# Changes to a nanobody modelled against a fungal N-terminal domain-containing protein

Target, a fungal N-terminal domain-containing protein from Leotiomycetes: MAELGVAGSAVGIISLGIQACQGLMQYYGSWKDAPRDVAQMCKSVRNLEETLKVLKVTIKDKGVATQAETGVQNSIDACSVSIDELQGELIRVREVKGDSIWSKVHGQGRRLLYPFRESTLLKLKGIVAEIRENLSLAVDVLHL

Starting nanobody, numbered sequentially rather than by an antibody scheme: EVQLVESGGGLVQAGGSLRLSCVASGITYNVLGMAWYRQPPGNERDWVATILLRRTFYADSVKGRFTVSRDNAKNTLYLQMNSLEPEDTATYYCWDLVDEIWGQGTLVTVSS

The two are predicted to dock like this:
Amino acid sequence: MAELGVAGSAVGIISLGIQACQGLMQYYGSWKDAPRDVAQMCKSVRNLEETLKVLKVTIKDKGVATQAETGVQNSIDACSVSIDELQGELIRVREVKGDSIWSKVHGQGRRLLYPFRESTLLKLKGIVAEIRENLSLAVDVLHL
Amino acid sequence: EVQLVESGGGLVQAGGSLRLSCVASGITYNVLGMAWYRQPPGNERDWVATILLRRTFYADSVKGRFTVSRDNAKNTLYLQMNSLEPEDTATYYCWDLVDEIWGQGTLVTVSS
Repeated sequence: MAELGVAGSAVGIISLGIQACQGLMQYYGSWKDAPRDVAQMCKSVRNLEETLKVLKVTIKDKGVATQAETGVQNSIDACSVSIDELQGELIRVREVKGDSIWSKVHGQGRRLLYPFRESTLLKLKGIVAEIRENLSLAVDVLHL
Repeated sequence: EVQLVESGGGLVQAGGSLRLSCVASGITYNVLGMAWYRQPPGNERDWVATILLRRTFYADSVKGRFTVSRDNAKNTLYLQMNSLEPEDTATYYCWDLVDEIWGQGTLVTVSS
């Protein structure tokens, strides 16, 4: 019935994930002298973005057989909560306006700000890992 | 091409209510990530609310007064604005997070 809607829904969820990854890298990636844990989190986010982009292109270009389509869609649907959570964290970190404040905050003082708390960075890495786990079926089905 | 058209703006007395609509046309992803922004006269565009797949987020200044919702069948995003204050006077824009496009805006004026 909603054949375009089903494939479009998967593409839409993936696109939200890509946008969240890009937003996070833009927010954190502009920092001079980023701490190692920030850099490691950004690397995980970039790897996720690359995976999502390949998945998006593959779904749009080739489509999938009916049985495989259900498996791919279920895998993407399982990511939807975690992708919402990733977008939610992007919204939260952006509430800390960084352009003038960042030039004034040094060293461990940055760790008091929500975006640079160790707990926030671990949360972001955990969300990324959860998305990657849920993508594994879609990746396998599409032979990526 | 995706286009966003806002409507429902107008003049309302303080304490009143309005419901804004944003209709998405063209090829869309079921409006899965949309936001409302507002631009008060002479000021920068401020974030108001975001609606994702299952969750909504609100700026502190509008929590409890504004509600964002959507109708995926109509590709329409709504903003229900209650208990309006003169500070809510602005041009309201919808924003598509995925396609990164703005609507043209609808003016809301709240009089004292």

All structures and binding effects described here are computed, and none has been measured.

## 1. T50I

The CDR2 change T50I ranks lower than the starting design, which serves as the baseline. Binder T50 packs against target I91, whereas the variant has no reliable predicted pose. Isoleucine might seem a natural partner for I91, but its extra bulk or the loss of the threonine hydroxyl may be unfavorable here.

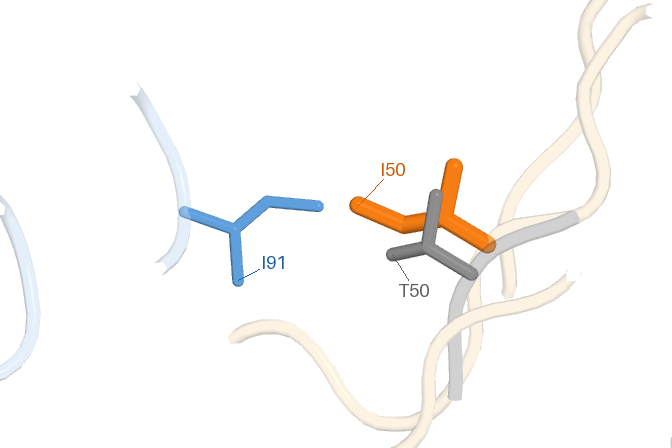
T50I near target I91, with the old side chain in gray, the new one in orange and target residues in blue. Only one of the repeated predictions is pictured each time, with dashes for its possible hydrogen bonds; the text counts only contacts that most of the models share.

## 2. T50D

With T50D, the design ranks far lower than the baseline. The model cannot place this variant with confidence. Aspartate is close to threonine in size, so the likely problem is a charge beside target I91, whose hydrocarbon side chain cannot compensate for lost hydration.

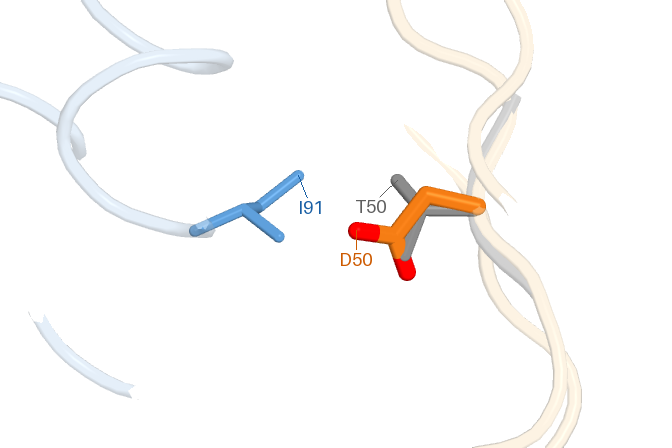
T50D overlaid on the earlier pose, with target I91.

## 3. Y29L

Y29L, in CDR1, ranks lower. The tyrosine only grazes target G8 and V11, yet replacing it leaves the pose uncertain. Such faint contacts explain little, although the ring may help shape the loop.

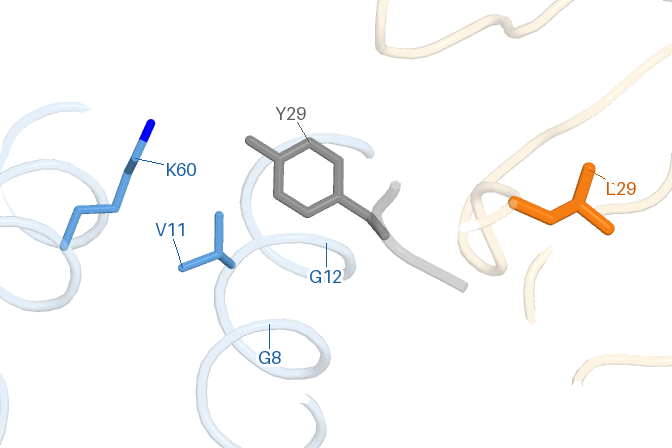
Y29L overlaid on the earlier pose, with target G8, V11, G12 and K60.

## 4. F57Y

The CDR2 change F57Y ranks higher and is carried forward as the new baseline. Both rings lie against target G88 and I91, where glycine's lack of a side chain leaves room for a flat aromatic group. The added hydroxyl makes no identified hydrogen bond, so the contacts do not account for the gain.

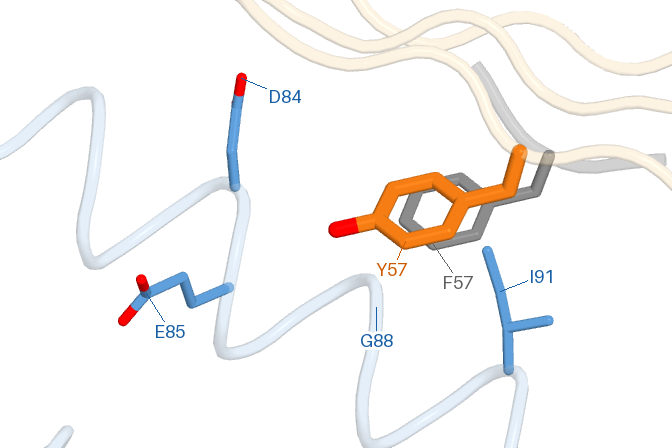
F57Y with target D84, E85, G88 and I91.

## 5. L97F

Introducing L97F in CDR3 gives a design that ranks far lower. The leucine lightly brushes target Q19 and Q87, and the phenylalanine variant has no dependable pose. Both side chains are hydrophobic, which suggests that the larger, rigid ring fits poorly.

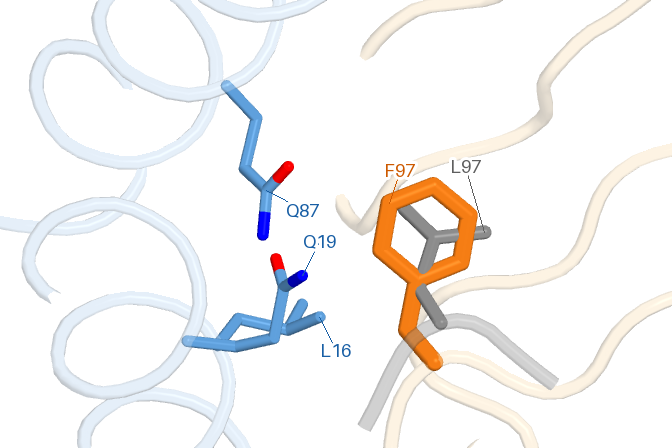
L97F overlaid on the earlier pose, with target L16, Q19 and Q87.

## 6. L52H

L52H, in CDR2, ranks far lower than the baseline. Binder L52 rests against target D84 and Q87, while the histidine variant cannot be placed reliably. Although those neighbors are polar, leucine may fit their carbon portions better than a polar ring does.

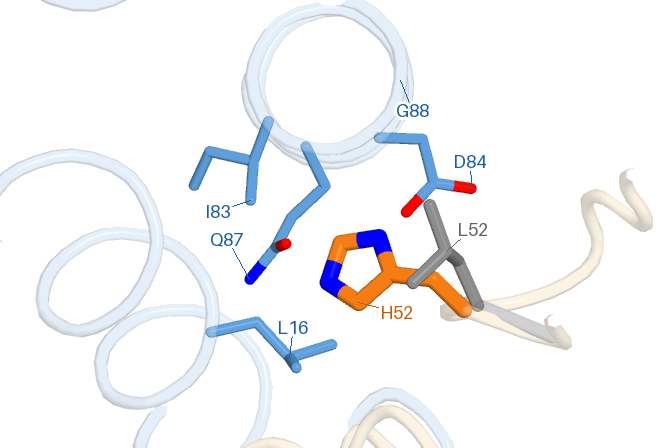
L52H overlaid on the earlier pose, with target L16, D84, Q87 and G88.

## 7. V31D

The design with V31D in CDR1 ranks far lower. V31 has no persistent contact with the target and the variant's pose is unresolved, so no lost contact explains the result. The valine may support the loop in a way that a charged residue cannot.

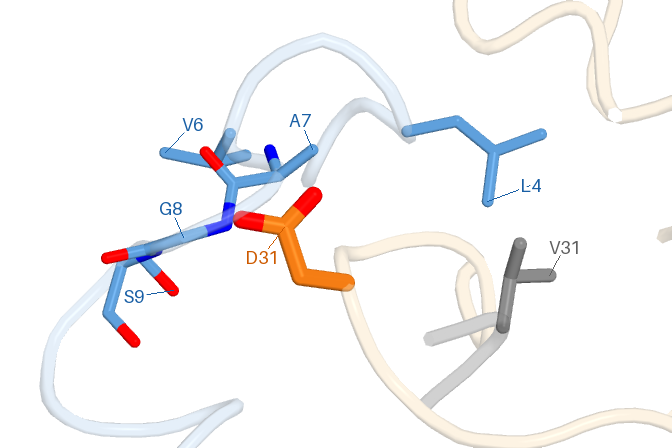
V31D overlaid on the earlier pose, with target L4, V6, A7, G8 and S9.

## 8. R55E

After the CDR2 change R55E, the design ranks far lower. Binder R55 lies against target E85, and no convincing pose emerges with glutamate. Reversing the charge next to an acidic residue plausibly turns attraction into repulsion.

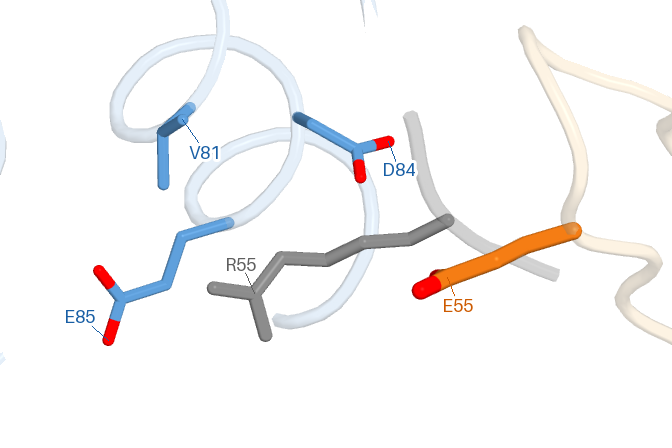
R55E with target V81, D84 and E85.

## 9. L52K

L52K ranks far lower than the baseline. Leucine's packing against target D84 and Q87 gives way to an uncertain pose, even though lysine could in principle pair with D84. Together with L52H, this suggests that nonpolar fit matters more here than potential polar bonds.

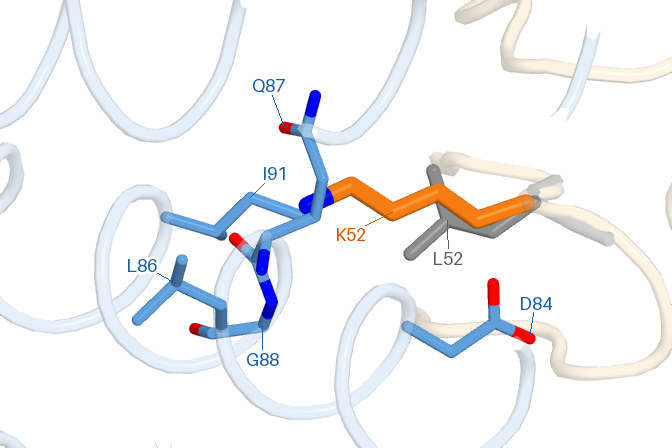
L52K overlaid on the earlier pose, with target D84, Q87, G88 and I91.

## 10. N30L

Changing CDR1 with N30L makes the design rank lower. The asparagine has no lasting target contact, and the leucine variant lacks a trustworthy pose. The contacts offer no explanation, but leucine may crowd the loop or suit its backbone less well.

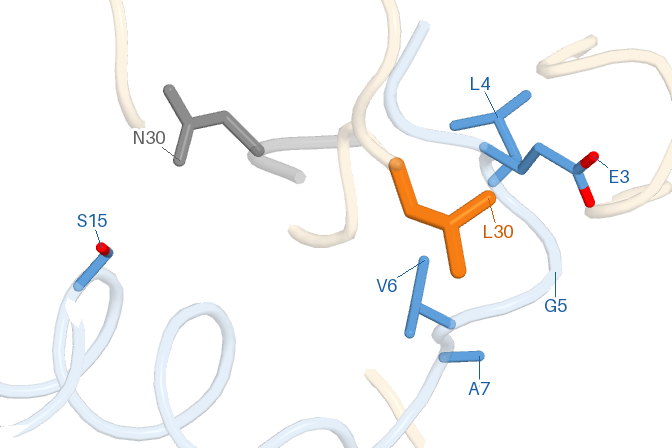
N30L overlaid on the earlier pose, with target E3, L4, V6 and A7.

## 11. T28R

T28R, in CDR1, ranks about level with the baseline and is not retained. The threonine packs against target A2, whereas the arginine finds no stable partner. Elsewhere, binder E100 comes to rest against target Q19. These shifts may offset each other, or both may matter little.

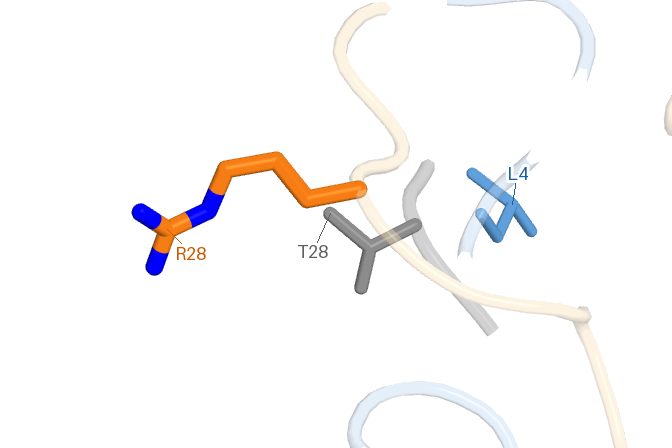
T28R with target L4, the earlier binder overlaid on the new pose.

## 12. T50W

With T50W, the design ranks far lower. Threonine's contact with target I91 again gives way to an unreliable pose. Tryptophan is probably too large, and the results for I, D and W together point to a site that prefers a small, uncharged side chain.

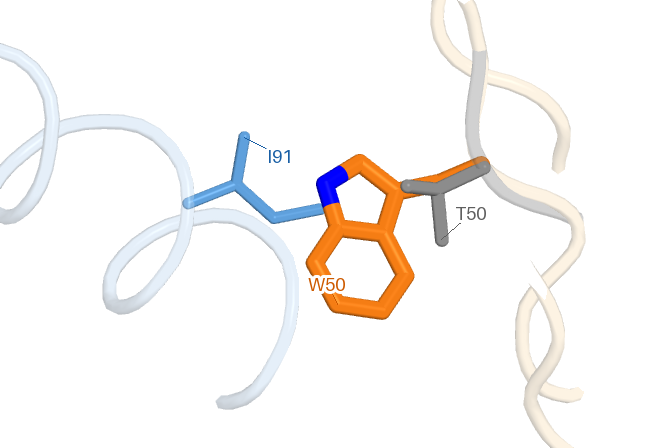
T50W overlaid on the earlier pose, with target I91.

## 13. N30G

N30G ranks higher and joins F57Y in the baseline. Where asparagine had no consistent contact, glycine just reaches target A7. Binder Y29 also gains packing against target G12, and binder L53 against target D84. Glycine permits backbone angles that are difficult for leucine, so the contrast with N30L suggests that flexibility or reduced bulk helps CDR1 settle onto the target.

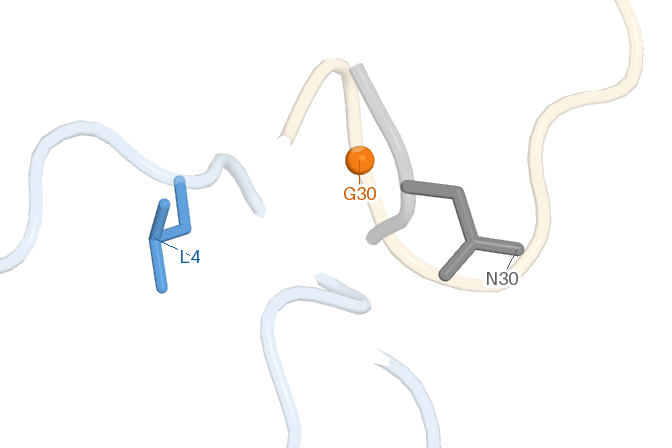
N30G with target L4, the earlier binder overlaid on the new pose.

## 14. L97I

The design carrying L97I ranks higher and becomes the baseline. Before the change, binder L97 packs against target L16, and isoleucine keeps that contact while adding Q19. Binder W47 also gains packing against target E95, as does binder R55 against target D84. Isoleucine is the same size as leucine but branches nearer the backbone, so it may improve the fit without the bulk of L97F.

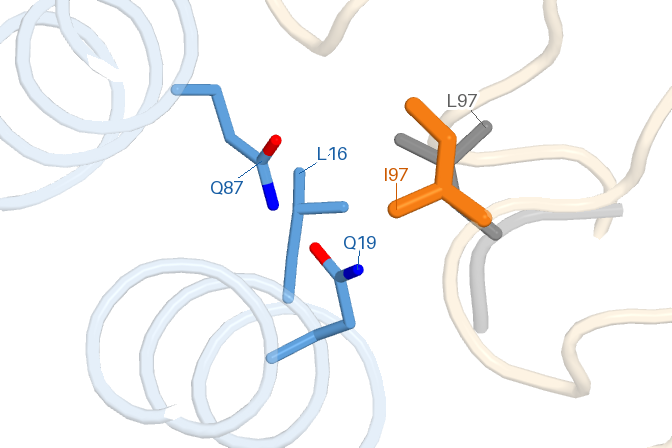
L97I with target L16, Q19 and Q87.

## 15. R54K

R54K, in CDR2, leaves the ranking essentially unchanged, and the baseline keeps arginine. Both residues hydrogen-bond to target D84 through the backbone, an interaction that needs no particular side chain. Lysine adds packing against target S80, while binder W47 loses its contact with target E95. Either basic residue appears acceptable.

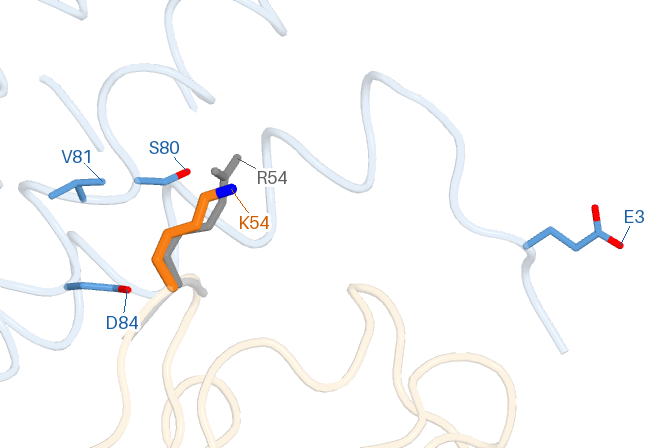
R54K with target E3, S80, V81 and D84.

## 16. R55W

R55W ranks far lower than the baseline. Binder R55 packs against target D84 and E85, makes a backbone hydrogen bond to D84 and forms a salt bridge with E85. The tryptophan variant has no well-defined pose. Like glutamate, tryptophan lacks the positive charge, which suggests that the ion pair matters, although ring bulk may also contribute.

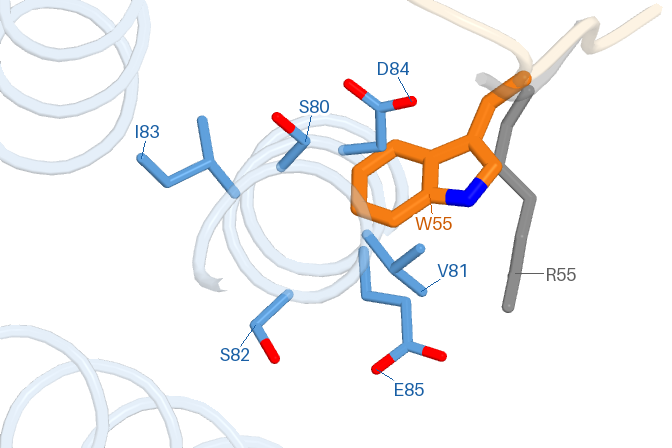
R55W overlaid on the earlier pose, with target S80, V81, D84 and E85.

## 17. G33L

The CDR1 change G33L ranks far lower. The glycine makes only glancing contact with target L16, and the leucine variant cannot be positioned confidently. A side chain here may crowd the interface or distort the loop.

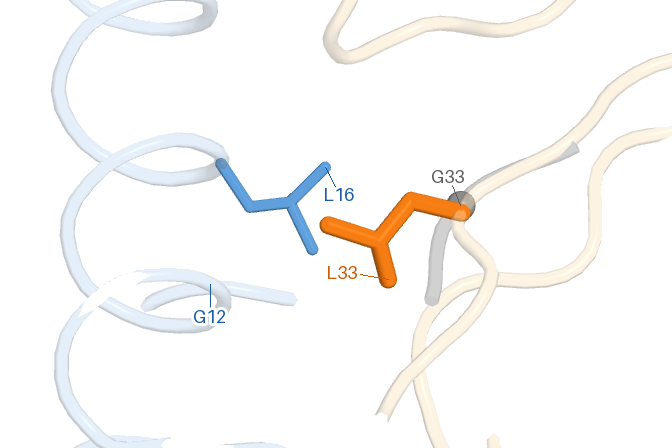
G33L overlaid on the earlier pose, with target G12 and L16.

## Final design

The best design combines F57Y, N30G and L97I. It ranks far higher than the starting nanobody, and its interface is predicted with confidence.

Final sequence: EVQLVESGGGLVQAGGSLRLSCVASGITYGVLGMAWYRQPPGNERDWVATILLRRTYYADSVKGRFTVSRDNAKNTLYLQMNSLEPEDTATYYCWDIVDEIWGQGTLVTVSS

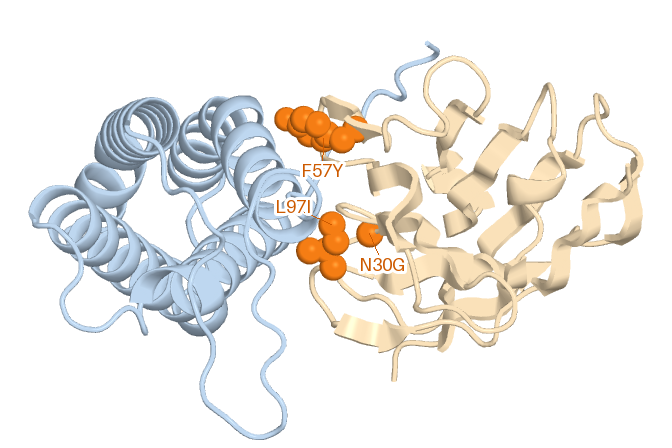
The final complex, with the target in pale blue, the binder in pale orange and the changed side chains as orange spheres.

## What the predictions favor

The modelled site is helical and has two main parts. On target V11 to Q19, the predictions favor aromatic and aliphatic packing: binder Y29 on V11 and G12, L32 on G12, V98 on S15 and L16, and I97 on L16 and Q19. Binder L53 links the two parts by contacting target I13, L16, S80 and D84.

On target S80 to E95, D84 forms backbone hydrogen bonds with binder L53, R54 and R55, and E85 pairs with the positive charge of R55. Binder L52 supplies nonpolar packing against target D84 and Q87. Target I91 is covered by the small binder T50 and the rings of W47 and Y57. Of these contacts, those of L32, W47, L53 and V98 are not tested by changing the residue.

The predictions favor tyrosine at binder positions 29 and 57, glycine at 30 and 33, and isoleucine at 97, while tolerating arginine at 28 and lysine at 54. They disfavor added bulk at 33, 50 and 97, leucine at 29 or 30, aspartate at 31 or 50, polar or charged replacements for L52, and loss of the positive charge at 55.